# Mutating an antibody Fv against a DUF1902 domain-containing protein

The starting design was an antibody Fv modelled on a DUF1902 domain-containing protein from Pseudomonadota. All structures and outcomes here are model predictions, and none was tested experimentally.

Target: MNPVIVVKAAFDAEAGVWIIESSDVHGLRIEAPTLEALVERIPVAIQDLLGTDLSDDALIDTPIEVIAHAGTRVRLSLAA

Starting design: VH: QVQLQESGPGLVAPSQSLSITCTVSGFSLTNSIVNWVRQPPGKGLEWLGMIDDDGDTAYNSALKSRLSISKDNSKSQVFLKMNSLHTDDTARYYCARQLQTSLAYWGQGTTLTVSS VL: DIVLTQSPASLSASVGETVTITCRASGNIGIRLAWYQQKQGKSPQLLVYYNDFLGDGVPSRFSGSGSGTQYSLKINSLQPDDFGSYYCQHYDNNVFTFGGGTKLEIK

Predicted structure:
């Protein structure tokens, strides 16, 4: 199995924040005004959701991959 | 922009019932958790209860017999109902949106006075 | 049920001072401790969540710390806008608990 936790983020234009679109860890429902702030918040929220005992000396350094995308539109003149 | 706005009757007589509405915008109630908190004049914050995205509720155990929280997802409204009011229920009532384990967005609150 | 005890209940301080407000829990609450600021006549606002993470737009002169049953909010270099009430909060199993509050007044 892949040891990497994958989290997908998207910008919610109505709310004006980045949100969690999907996550390998169930129940992740954080948001932030910037993608940088969202990424900062993800590790502690995952630790909380999984009940991680931070005093445990057997903890494994676990990578998290955050995938985000943004789209925009422009109006152009097109010639046939 | 996430916004919550409470509206209620303002003044209610003892022994009657309270109904307060929280109208939300900028997020959907189908994937959000909303809590109710009150604050008597000059006093601290008291959690009343919550309703989650599936419509399940939890209540402050001291007030549970008198409280009911419901919502209408299509109208973006959450409702707080409280029966058998007495003067100790005089307070400012807030709705708040929960993120993980904290209350990140609050309404401005609405004041309820219980008086004859 | 967890009980949160804040101290002091009230505090007078001058602009530029550093103050510390404490929150003691009746049992171990881990990282699920938040702090709120309430200015007079306004709604509460989230300052700190998960014990030591700052809420959106909160200045870095605020900081949370603690573990187990003892938690603190520190405010460095008090500004005029910092006076008001402060509440700690715990969450577990769909239940929220607030401390009794600390009123911070200008000296």
């Amino acid at each position: 199995m892949n040891p990497v936790i994958v989290v997908k983020a998207a910008f919610d234009a109505e709310a004006g924040v980045w949100i969690i679109e999907s996550s390998d860890v169930h129940g992740l429902r954080i948001e932030a005004p910037t993608l940088e702030a969202l990424v900062e918040r993800i590790p502690v929220a995952i630790q909380d959701l999984l009940g991680t005992d931070l005093s445990d000396d057997a903890l494994i350094d676990t990578p998290i991959e955050v995938i985000a995308h943004a789209g925009t539109r422009v109006r152009l003149s097109l010639a046939a | 922009q996430v916004q919550l706005q409470e509206s209620g009757p303002g003044l209610v007589a003892p022994s009657q019932s309270l109904s307060i509405t929280c109208t939300v915008s900028g997020f959907s109630l189908t994937n959000s958790i909303v809590n109710w908190v009150r604050q008597p004049p000059g006093k601290g914050l008291e959690w009343l209860g919550m309703i989650d995205d599936d419509g399940d509720t939890a209540y402050n155990s001291a007030l549970k017999s008198r409280l009911s929280i419901s919502k209408d997802n299509s109208k973006s409204q959450v409702f707080l109902k409280m029966n058998s009011l007495h003067t100790d229920d005089t307070a400012r009532y807030y709705c708040a949106r929960q993120l993980q384990t904290s209350l990140a967005y609050w309404g401005q609150g609405t004041t309820l006075t219980v008086s004859s | 049920d967890i009980v949160l005890t804040q101290s002091p209940a009230s505090l007078s301080a001058s602009v530029g001072e550093t103050v510390t407000i404490t929150c003691r829990a009746s049992g171990n609450i881990g990282i699920r401790l938040a702090w709120y600021q309430q200015k007079q006549g306004k709604s509460p606002q989230l300052l700190v969540y998960y014990n030591d993470f700052l809420g959106d737009g909160v200045p870095s002169r605020f900081s949370g710390s603690g573990s187990g049953t003892q938690y603190s909010l520190k405010i460095n270099s008090l500004q005029p806008d910092d006076f008001g009430s402060y509440y700690c909060q715990h969450y577990d199993n769909n239940v929220f608990t607030f401390g009794g509050g600390t009123k911070l007044e200008i000296k």

Numbering is sequential along each chain, and binder residues are marked VH or VL. The VH domain sat against the target loop from R29 to E31, mainly through CDR-H2 and CDR-H3. The VL domain covered the target helix carrying R41, V44, A45 and D48.

## 1. VH L99I and VL I31P/R32K

VH L99 in CDR-H3 packed against target E31. In CDR-L1, VL I31 and R32 rested on target D48, with R32 forming a salt bridge.

Our model suggests that these mutations greatly hindered recognition of the target. No reliable pose emerged. Lysine keeps arginine's charge but offers less reach and fewer hydrogen bonds, and proline may have distorted the loop.

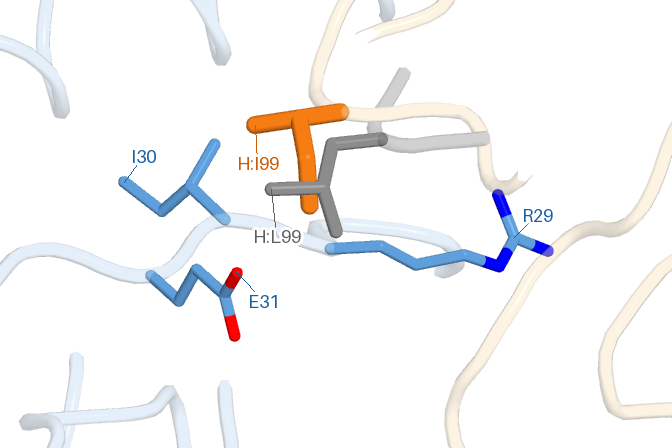
VH L99I near target R29, I30 and E31, with the old side chain gray, the new one orange and target residues blue. Each close-up shows one of several predicted models, with close polar atoms joined by dashes; the description keeps to bonds found in a majority of the models.

## 2. VH G26D/L99F and VL D56S

VH G26 in CDR-H1 grazed target E14 and A15, and VH L99 lay on target E31. VL D56 in CDR-L2 touched target P33 and paired with target R41.

Under these mutations, predicted affinity moved downward. The mutant's position was uncertain, but an aspartate near target E14 could be repelled, and serine cannot form the salt bridge.

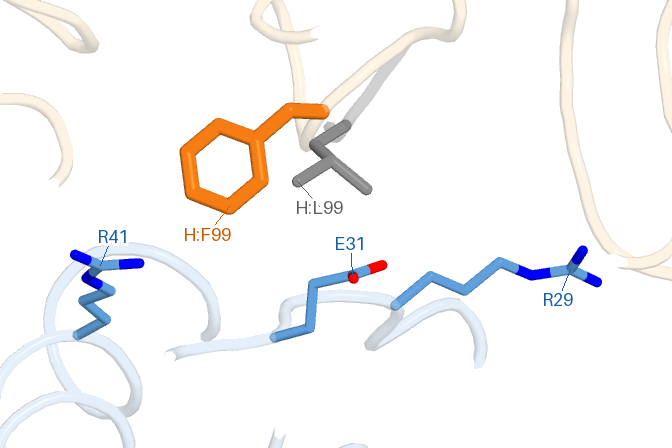
VH L99F overlaid on the parent pose, with target R29, E31 and R41.

## 3. VH D53N and VL Y50D

VH D53 in CDR-H2 formed a salt bridge with target R29. VL Y50 in CDR-L2 covered target V44, A45 and D48 and hydrogen-bonded to D48.

As a result of this pair, much predicted affinity was lost, and no dependable pose remained. Asparagine removes the charge opposite target R29, while aspartate swaps a broad ring for a charge likely to repel target D48.

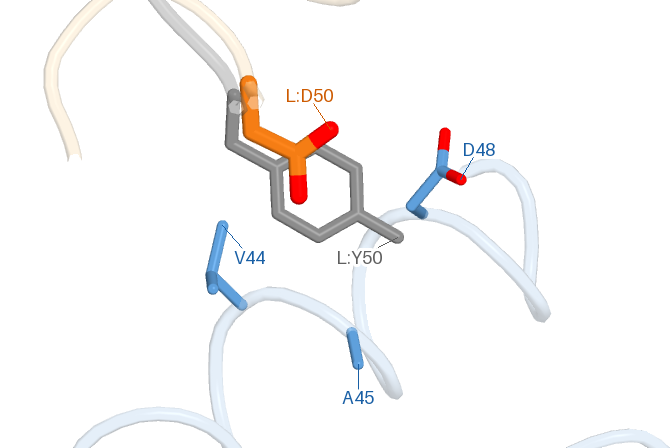
VL Y50D overlaid on the parent pose, with target V44, A45 and D48.

## 4. VH L99K/Y105K and VL R32K

VH L99 packed on target E31, and VH Y105, also in CDR-H3, hydrogen-bonded to it. VL R32 paired with target D48.

This mutant's modelled grip was far looser than before, and it could not be placed confidently. Lysines might seem to suit these acidic partners, but the shapes of the original side chains may have mattered more.

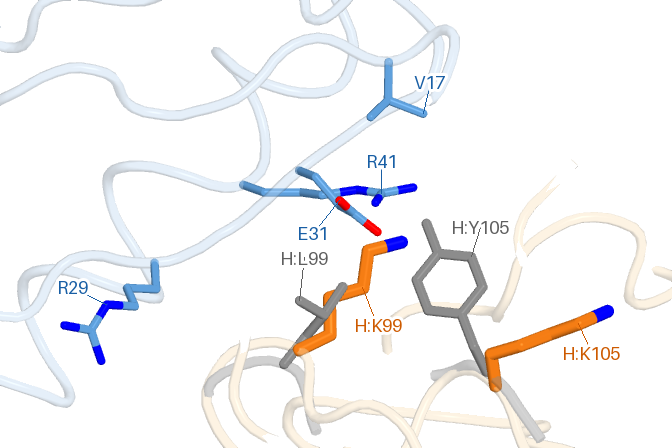
VH L99K/Y105K with target V17, R29, E31 and R41.

## 5. VH R97F and VL R32S

VH R97 in CDR-H3 made a salt bridge with target E31, as VL R32 did with target D48.

Relative to the parent sequence, these mutations made the predicted interaction much weaker. There was no trustworthy pose. Neither replacement is charged, so both domains probably lost an anchor at once.

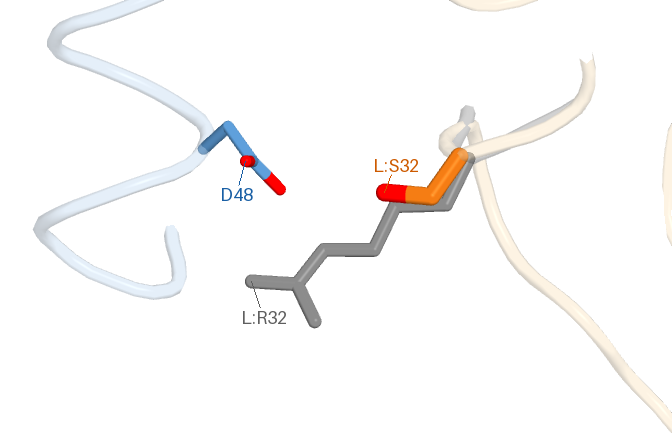
VL R32S overlaid on the parent pose, with target D48.

## 6. VL R32I/F53I/D56Y

VL R32 and D56 paired with target D48 and R41, respectively. VL F53 in CDR-L2 lay against target V44.

Introducing these mutations sharply decreased computed affinity and left the binding mode unresolved. Both VL salt bridges were ruled out, and isoleucine may have covered the valine less well than a ring did.

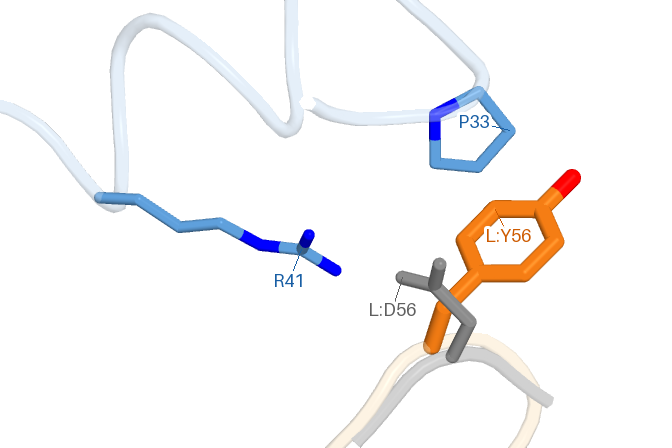
VL D56Y overlaid on the parent pose, with target P33 and R41.

## 7. VL R32N/D56W

VL R32 met target D48, while VL D56 contacted target P33 and R41.

Our model suggests that this pair severely hindered recognition, with no convincing pose. Asparagine can hydrogen-bond and tryptophan can stack on arginine, but neither is likely to reproduce the original charge pairing.

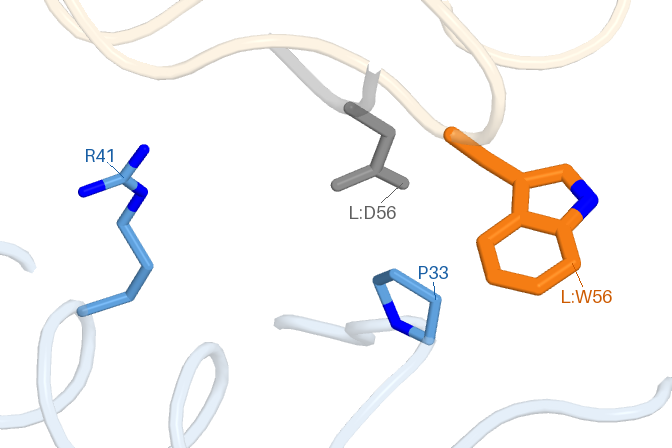
VL D56W with target P33 and R41.

## 8. VH Q100A and VL I31K

VH Q100 in CDR-H3 packed on target R29 and I30 and hydrogen-bonded to the R29 backbone. VL I31 rested on target D48.

Under these mutations, predicted affinity fell steeply, and the pose was uncertain. Alanine lacks glutamine's reach and amide, and any attraction between the lysine and target D48 apparently did not compensate.

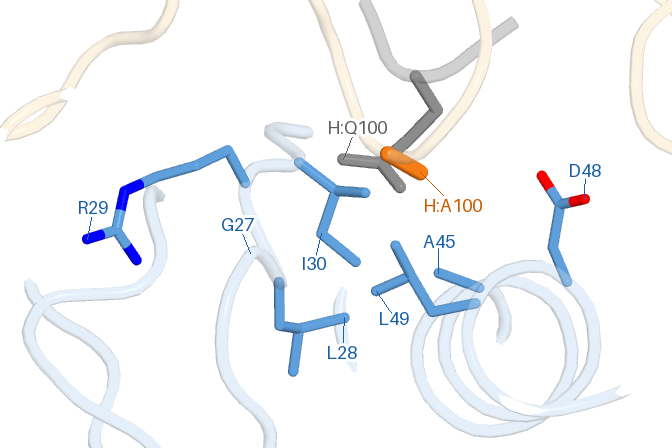
VH Q100A with target G27 to I30, A45, D48 and L49.

## 9. VH L99F and VL D56E

VH L99 lay on target E31, and VL D56 paired with target R41.

A great deal of predicted affinity was lost as a result, and no firm pose was found. Glutamate preserves the charge, so its extra length, the phenylalanine's bulk or both may have spoiled the fit.

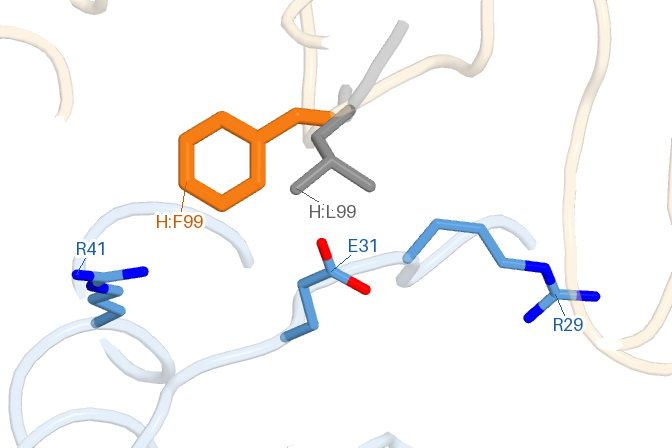
VH L99F with target R29, E31 and R41.

## 10. VH L29R/V34I/A104D

VH L29 and V34 in CDR-H1 and VH A104 in CDR-H3 had no persistent contact with the target.

This mutant's predicted grip was tighter than before, and it became the parent sequence. VH R29 and I34 still made no lasting contact, and VH D104 sat near the like-charged target E31, so direct contacts do not explain the gain.

Elsewhere, VH S28 gained a backbone hydrogen bond to target D12, VH L99 packed on target I30, and VH Q100 bonded to the target G27 backbone. VL Y49 stopped packing on target R41. The mutations may have reseated the VH loops, though none was tried alone.

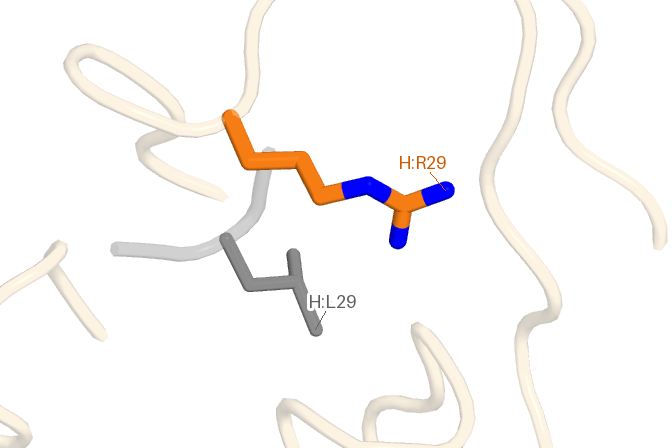
VH L29R, with the earlier binder overlaid on the mutant pose and no target residue near enough to draw.

## 11. VH D53E and VL I31L

VH D53 paired with target R29, while VL I31 now only brushed target V44 and D48.

Relative to the new parent sequence, the modelled interaction was far weaker, with no reliable pose. Both mutations are conservative. The salt bridge may need aspartate's exact length, or CDR-L1 may depend on isoleucine's shape.

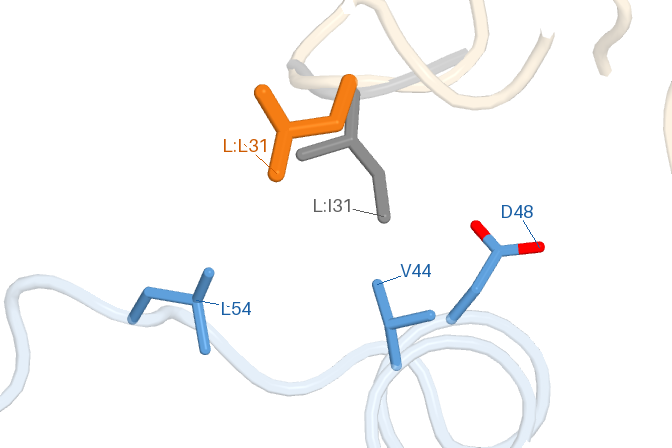
VL I31L overlaid on the parent pose, with target V44, D48 and L54.

## 12. VH G26L and VL Y49R/Y50F

VH G26 lightly touched target E14 and A15. The framework residue VL Y49 hydrogen-bonded to target R41, and VL Y50 covered the helix and bonded to target D48.

Introducing these mutations greatly decreased expected affinity, and the mutant could not be positioned with confidence. Arginine could repel target R41, phenylalanine lacks the hydroxyl for target D48, and leucine may have strained CDR-H1.

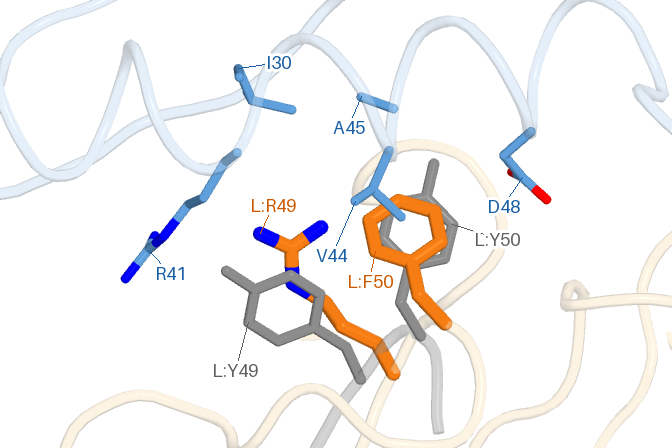
VL Y49R/Y50F with target I30, R41, V44, A45 and D48.

## 13. VH R29L/D104N

VH R29 had no stable target contact, and VH D104 lay close to the acidic target E31.

Our model suggests that this pair hindered recognition. VH N104 hydrogen-bonded to target E31, and the restored VH L29 made no lasting contact. However, VH S28 lost its bond to target D12, and VH Q100 lost those to the backbone of target G27 and I30. Relieving a local repulsion apparently counted for less than the seating of the loops.

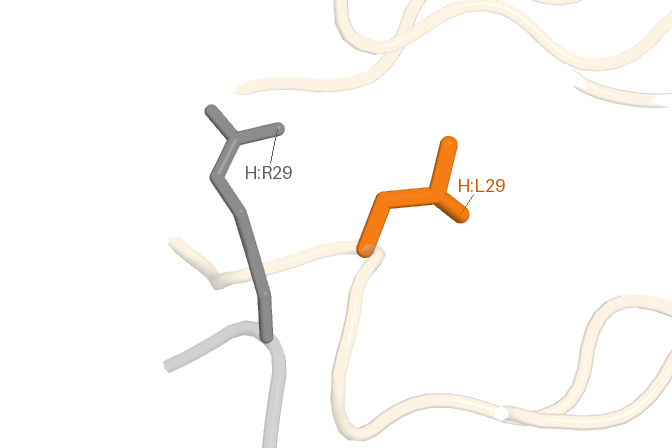
VH R29L, with no target residue near enough to draw.

## 14. VH F27R/D53Y and VL D56M

VH F27 in CDR-H1 skimmed target D12, E14 and A15. VH D53 and VL D56 paired with target R29 and R41, respectively.

Under these mutations, computed affinity dropped sharply. VH R27 formed a salt bridge with target D12, VH Y53 packed on and hydrogen-bonded to target H26, and VL M56 touched target V17. These contacts probably could not offset losing both original salt bridges, along with those contacts VH Q1, S28 and I33 had made with target E14, D12 and R29.

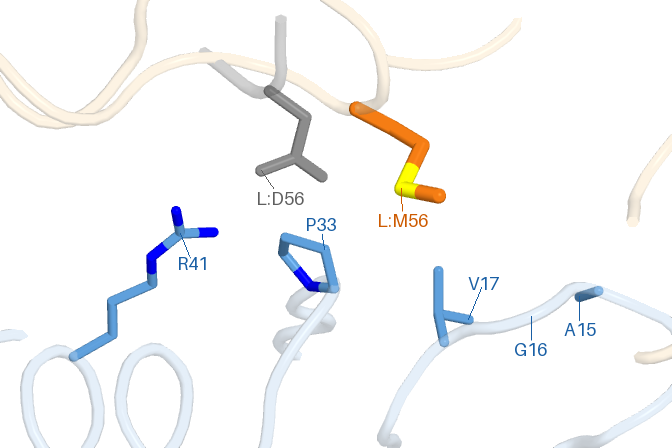
VL D56M with target A15, G16, V17, P33 and R41.

## 15. VH T30R and VL G55A

Neither VH T30 in CDR-H1 nor VL G55 in CDR-L2 touched the target consistently.

As a result of this pair, predicted affinity was gained, and both mutations were kept. VH R30 packed on target I19 and hydrogen-bonded to the target E21 backbone, despite lying near the positive target R29. VL A55 made no lasting contact.

VH R29 now formed a salt bridge with target E21 and a backbone hydrogen bond to target D12. VH S28 switched from target D12 to E31, while VH Q1 and I33 let go of target E14 and R29. CDR-H1 seems to have settled onto the target strand, although neither mutation can be credited alone.

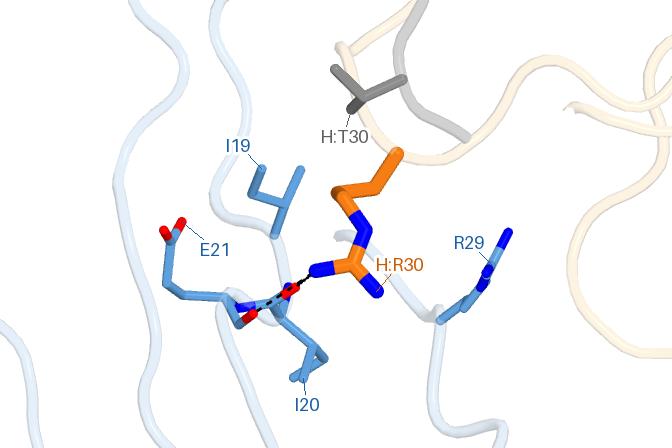
VH T30R, with the earlier binder overlaid on the mutant pose, beside target I19, I20, E21 and R29.

## The best design and what the target favors

The best design carried VH L29R/T30R/V34I/A104D and VL G55A. It was predicted to bind far better than the start, with moderate confidence in its interface.

Final design: VH: QVQLQESGPGLVAPSQSLSITCTVSGFSRRNSIINWVRQPPGKGLEWLGMIDDDGDTAYNSALKSRLSISKDNSKSQVFLKMNSLHTDDTARYYCARQLQTSLDYWGQGTTLTVSS VL: DIVLTQSPASLSASVGETVTITCRASGNIGIRLAWYQQKQGKSPQLLVYYNDFLADGVPSRFSGSGSGTQYSLKINSLQPDDFGSYYCQHYDNNVFTFGGGTKLEIK

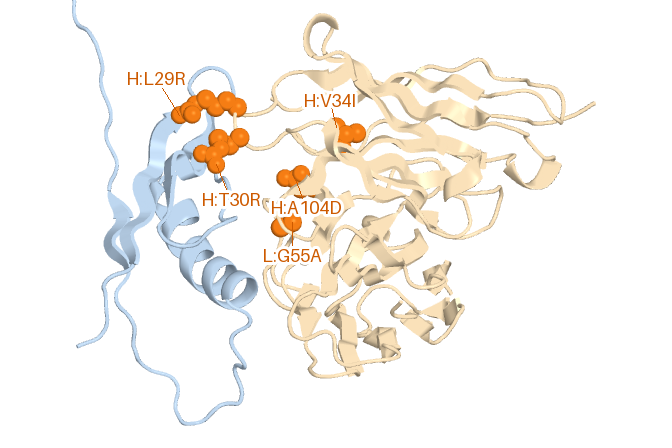
The final complex, with the target pale blue, the binder pale orange and the mutated side chains as orange spheres.

The predictions favored keeping the salt bridges from VH D53 and VL D56 to target R29 and R41, and from VH R97 and VL R32 to target E31 and D48. On the helix, they favored aromatic cover from VL Y50 and F53, with the tyrosine hydroxyl facing target D48. On the loop, they favored leucine at VH 99 for packing and glutamine at VH 100 for reaching the target backbone.

Gains came from positions that began without steady contacts, and left long, basic side chains at VH 29 and 30 beside target I19 and E21. Since mutations always came in groups, individual roles remain inferences. The predictions argue against removing established charge pairs, placing like charges at VL 49 or 50, or assuming that a conservative swap in the core interface is safe.